User: The target is an HTH domain-containing protein from Aquimarina, or possibly one domain of it.

Target sequence: MNAALKQIRLIKRIDRLIRLKATGSPIEFASKLDISKATLHRTILAMKELDAPIIFDIKSNSYLYLNEVIFKFGFHANTSSDYNLDTKPRYKRKKIKKNIPVPKNETGMF

Starting minibinder, 79 residues: QSELEQVIDEMAADAFDYARKEAPKMSREEAESFLQGGRKLVRMNKDDPEFLRLFLKKFEDLKKVVLEEWAKKQAAAAQ

What is the binding site like?

Reply: The target offers a helical surface, including L5, I8, A46 and L50, and a stretch of strand and loop from I70 to S80, including F73. The binder meets it with three helices. All structures and binding effects here are predictions, not measurements, and may be mistaken.

User: Characterise the binding outcome of the first trial, V to L at binder position 7.

Reply: Improved binding is predicted. In helix 1, leucine rests against target L5 and I8, as valine does, but its longer reach may fill that hydrophobic patch better. The pose shifts: binder M11 gains target F71 and binder F34 gains target K72, while binder A12 loses target F73. This becomes the baseline.

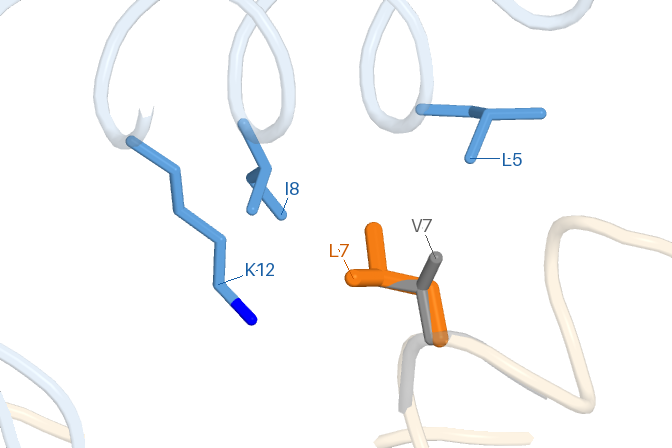
V to L at position 7 near target L5, I8 and K12, with the old side chain gray, the new orange and target residues blue. Dashes in these pictures mark polar contacts in a single prediction; the text follows the consensus of the predictions, so the two can differ.

User: Is F to M at position 16, with L to M at 41 and M to F at 44, an upgrade?

Reply: Yes, a predicted upgrade. In helix 2, M41 keeps target L50 and trades target F73 for I8, F71 and G74. Binder F44 keeps target A46 and L50, adding Q7 and E49. Position 16 has no lasting contact either way. The pose shifts, and binder F34 gains a backbone hydrogen bond to target H76. Flexible methionine and a broad ring may fit this surface better, though no substitution can be credited alone. All three enter the baseline.

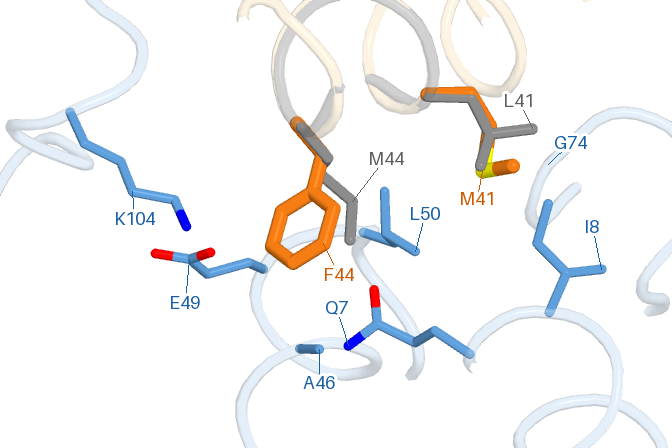
M to F at position 44 and L to M at 41, with target Q7, I8, A46, E49, L50 and G74.

User: Tell me what F to Y at position 34 does to affinity.

Reply: It leaves predicted affinity about unchanged. Both helix 2 residues lie against target H76 and hydrogen-bond to it through their backbone, so the hydroxyl seems to add little. The baseline keeps F34.

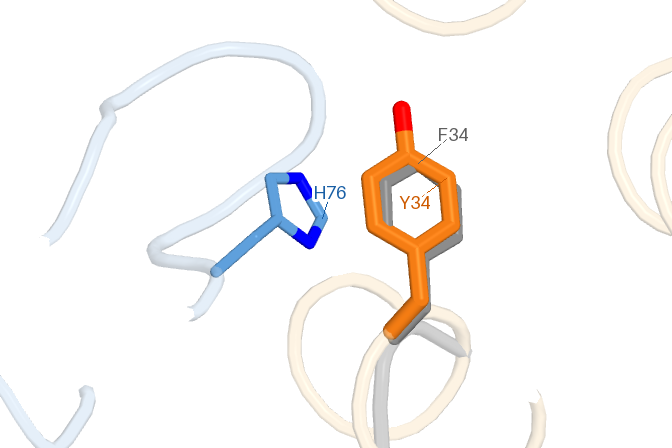
F to Y at position 34, beside target H76.

User: What are A to M at position 12, K to E at 58 and E to Q at 60 likely to do together?

Reply: Likely diminish binding greatly, by the predictions. Position 12 still touches target F73, position 58 loses it, and 60 has no stable contact before or after. The pose shifts, breaking binder D14's salt bridge to target K72. Crowding by methionine is plausible but not isolated. The baseline stands.

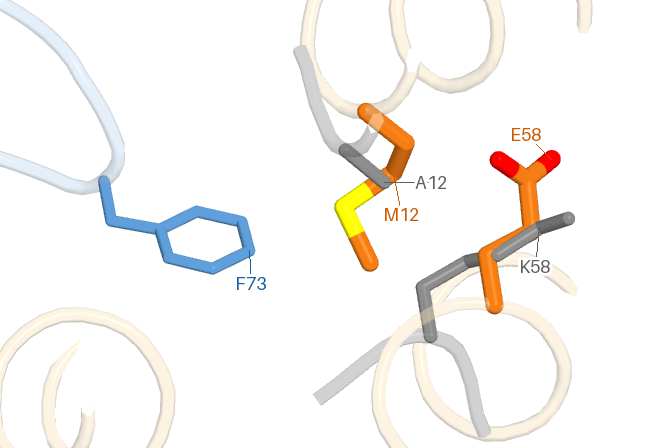
A to M at position 12 and K to E at 58, around target F73.

User: Should L to V at position 7 go into the affinity-maturation round?

Reply: No; it is predicted to undermine binding severely. Valine keeps target L5 but now misses I8, supporting the idea that leucine's reach matters. Binder L7 stays.

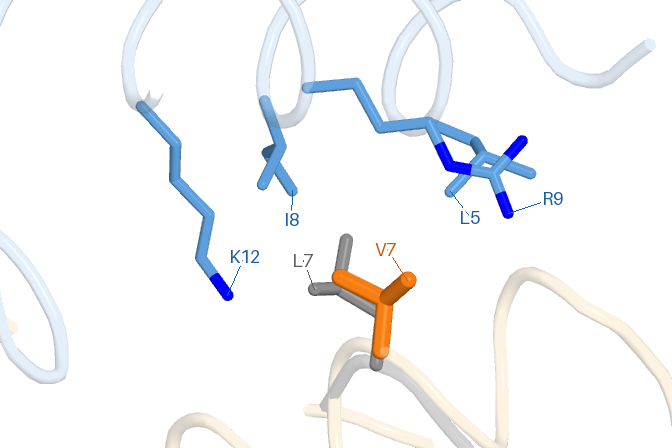
L to V at position 7, near target L5, I8, R9 and K12.

User: How is the thermodynamic favourability of binding affected by A to V at position 12, R to N at 43 and N to V at 45?

Reply: It is predicted to go down sharply. Position 12 still meets target F73, 43 remains without lasting contact, and 45 only grazes target A4 either way. Binder L4 loses target N2 and L5, and binder M11 loses target I8. Extra bulk at 12 may disturb helix 1, though the other substitutions could contribute. None is kept.

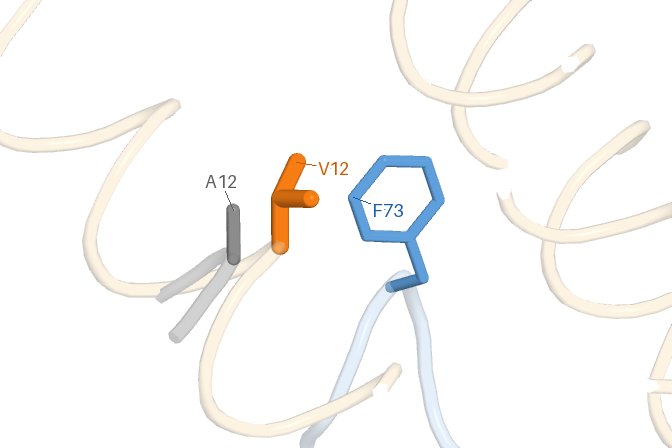
A to V at position 12, beside target F73.

User: Characterise the outcome of G to S at position 38.

Reply: Impaired binding is predicted. This helix 2 glycine makes a backbone-to-backbone hydrogen bond with target F73. Serine bonds to that backbone and to target H76, but binder M41 loses target I8 and binder F44 loses target E49. Even a small side chain may disrupt so close an approach. The baseline keeps glycine.

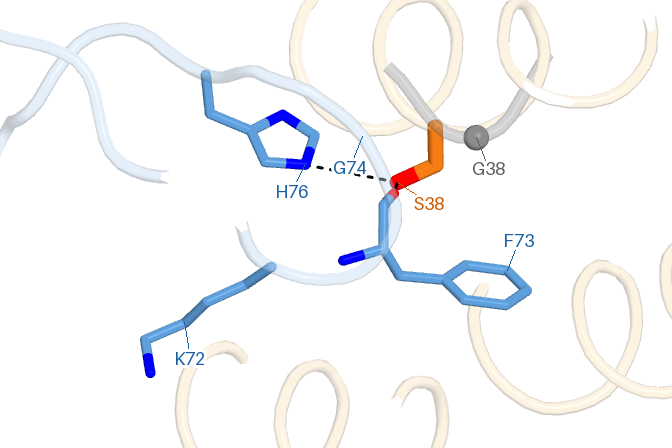
G to S at position 38, with target K72, F73, G74 and H76.

User: Is E to L at position 3, with L to F at 4 and F to W at 44, an upgrade?

Reply: No, a large predicted downgrade. Binder E3's salt bridge with target R9 disappears, and leucine merely brushes target L5. Position 4 keeps target N2 and L5. Tryptophan keeps target A46, E49 and L50 and hydrogen-bonds to Q7. The lost charge pair is a reasonable suspect, but this trial cannot separate it from the added bulk. The baseline holds.

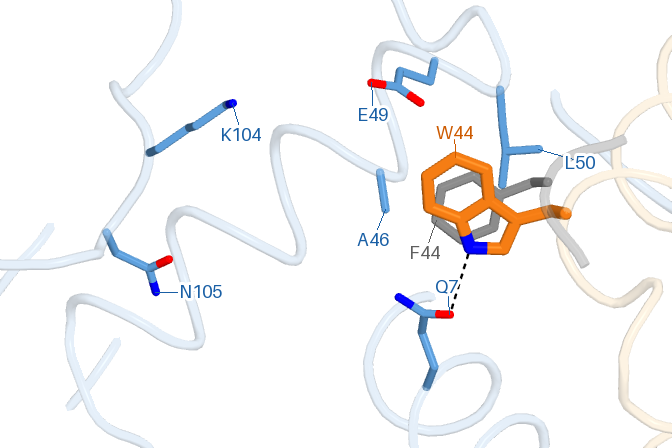
F to W at position 44, near target Q7, A46, E49 and L50.

User: Tell me what M to E at position 41 does to affinity.

Reply: It lowers predicted affinity drastically. Methionine nestles among target I8, L50, F71 and G74, where burying a charge would probably be costly. The variant cannot be placed reliably, so its contacts are unknown. Methionine stays.

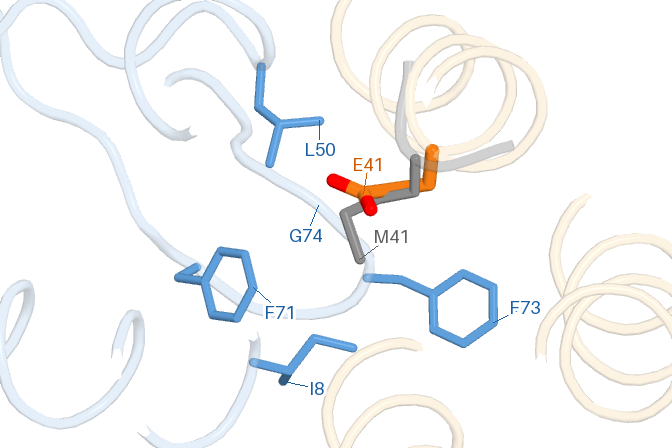
M to E at position 41, overlaid on the baseline pose with target I8, L50, F71, F73 and G74.

User: What's A to M at position 15 likely to do?

Reply: It is expected to diminish binding greatly. This helix 1 alanine touches target F73, and methionine also reaches K72 and H76. However, binder F34 loses its hydrogen bond to target H76, binder F44 loses target L50, and binder K58 loses target F73. The space seems too tight for methionine, and alanine remains.

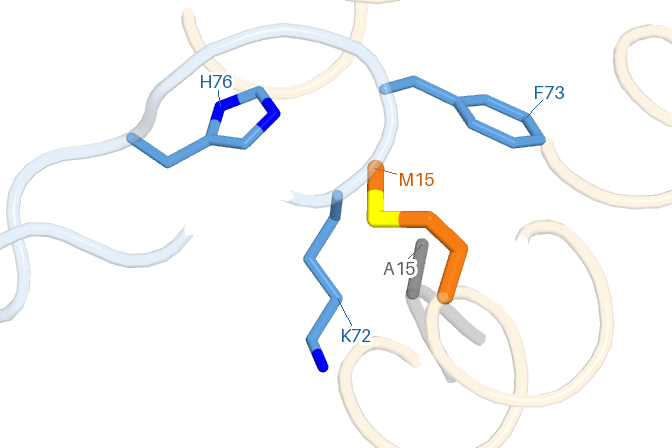
A to M at position 15, with target K72, F73 and H76.

User: Should S to N at position 33, F to Y at 55 and F to R at 59 go into affinity maturation?

Reply: No; together they seem to undermine modelled binding. Position 33 has no persistent contact either way. In helix 3, both replacements still touch target F73. Y55 adds a hydrogen bond to its backbone, while binder G38 loses its own. That exchange, or arginine's charge among hydrophobic groups, may be responsible. The baseline is unchanged.

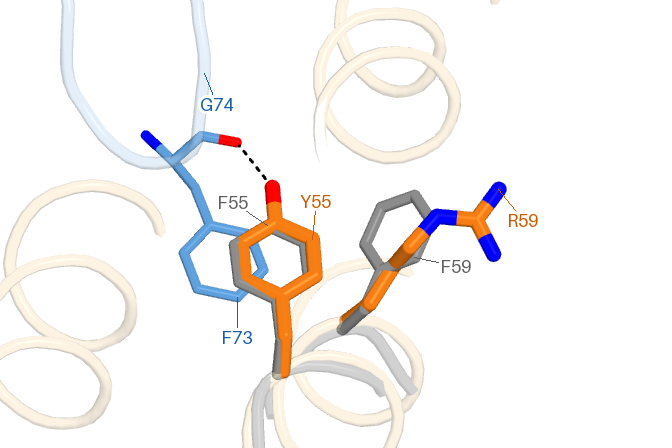
F to Y at position 55 and F to R at 59, near target F73 and G74.

User: How does binding favourability respond to E to D at position 3, F to P at 51 and L to D at 62?

Reply: Computed favourability falls steeply. In the baseline, E3 pairs with target R9, binder F51 covers target A4 and I8, and binder L62 meets target F73. No dependable pose emerges for the variant. Proline may distort helix 3, while aspartate shortens position 3 and puts a charge at 62. None carries forward.

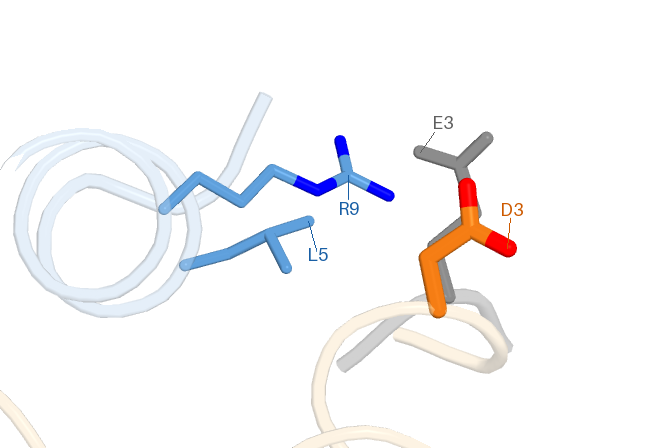
E to D at position 3, overlaid on the baseline pose with target L5 and R9.

User: Characterise the outcome of F to Y at position 59.

Reply: Severely impaired binding is predicted. Both rings contact target F73, so the contacts don't explain it. Perhaps the hydroxyl is poorly tolerated in these nonpolar surroundings. Phenylalanine stays.

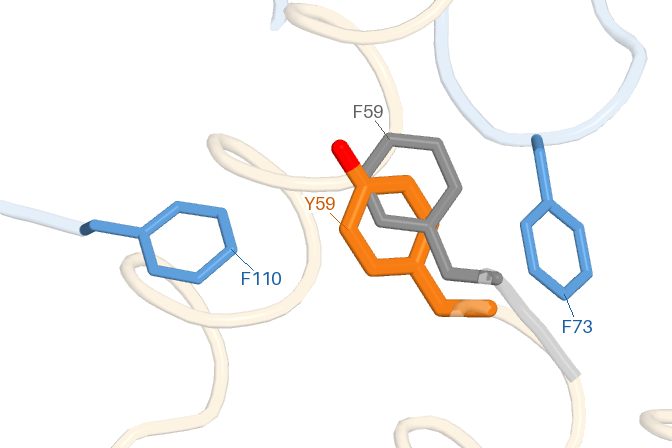
F to Y at position 59, with target F73 and F110.

User: Is Y to H at position 18 an upgrade?

Reply: No, a predicted downgrade. Both helix 1 residues lie against target I70 and K72, but histidine loses tyrosine's hydrogen bonds to target N78 and T79, probably because it is shorter. The baseline retains tyrosine.

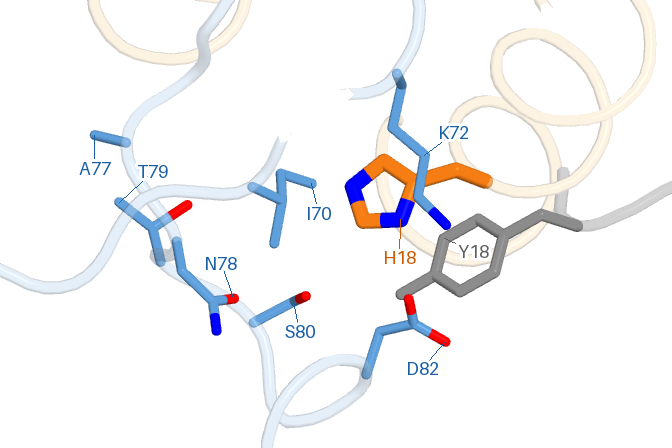
Y to H at position 18, near target I70, K72, N78 and T79.

User: Tell me what K to E at position 46 does to affinity.

Reply: It lowers modelled affinity. Neither loop residue contacts the target consistently, leaving the result unexplained, although reversing the charge could act at a distance. Lysine stays.

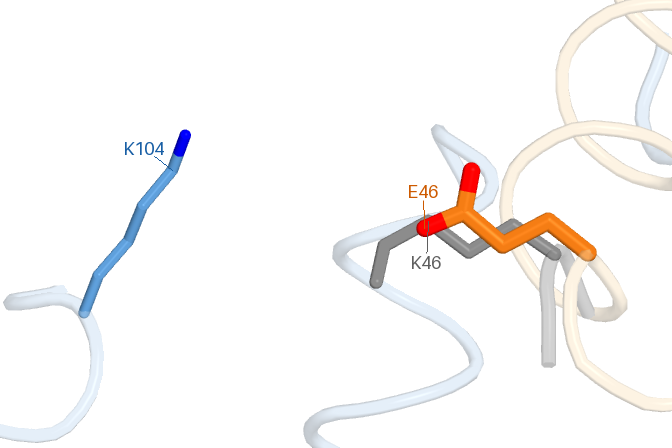
K to E at position 46, with target K104.

User: What's E to R at position 22 likely to do?

Reply: Likely diminish predicted binding by a lot. This helix 1 glutamate only skims target T79 and S80, whereas arginine hydrogen-bonds to T79. The contacts don't account for the drop; added positive charge may suit this lysine-rich target poorly. Glutamate remains.

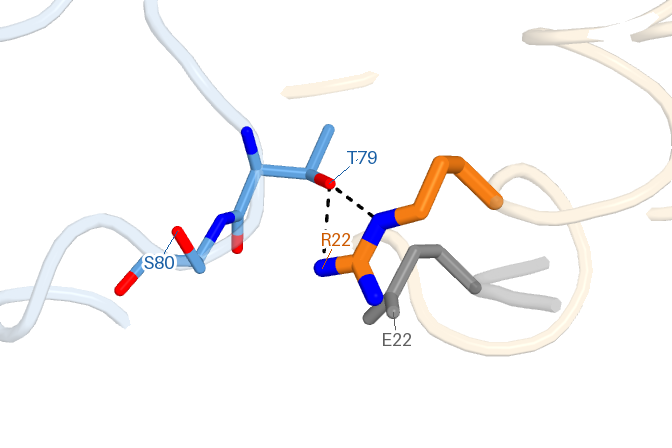
E to R at position 22, beside target T79 and S80.

User: Which design is best overall?

Reply: The baseline from the second trial, carrying V to L at position 7, F to M at 16, L to M at 41 and M to F at 44. It is predicted to bind far better than the start, with a confidently modelled interface.

Final sequence: QSELEQLIDEMAADAMDYARKEAPKMSREEAESFLQGGRKMVRFNKDDPEFLRLFLKKFEDLKKVVLEEWAKKQAAAAQ

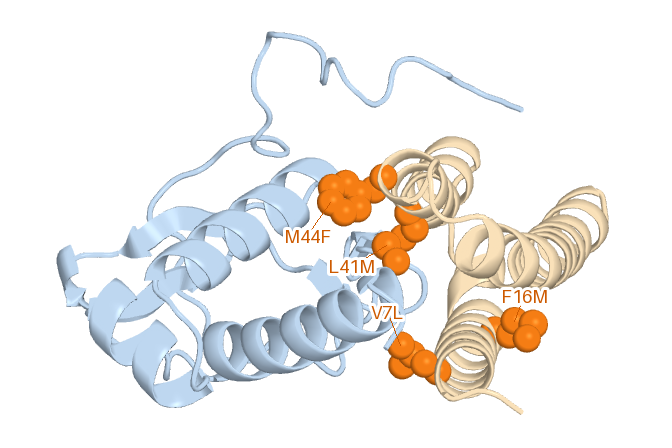
The final complex, with the target pale blue, the binder pale orange and substituted side chains as orange spheres.

User: What does this target want from a binder?

Reply: The predictions favour a largely nonpolar pocket around target F73, built from binder I8, M11, F55, F59 and L62, with small alanines at 12 and 15 and glycine at 38. Against the target's helices they favour leucine at binder position 7 and, as introduced together, M41 and F44. Around this core, they favour binder Y18 for its hydrogen bonds and retain binder E3, D14 and K40, paired with target R9, K72 and D51. Binder position 34 accepts phenylalanine or tyrosine.

They disfavour added bulk at binder positions 15 and 38, and possibly 12, along with glutamate at 41, a hydroxyl at 59 and charge reversals at 22 or 46. Extra contacts alone do not ensure better predicted binding.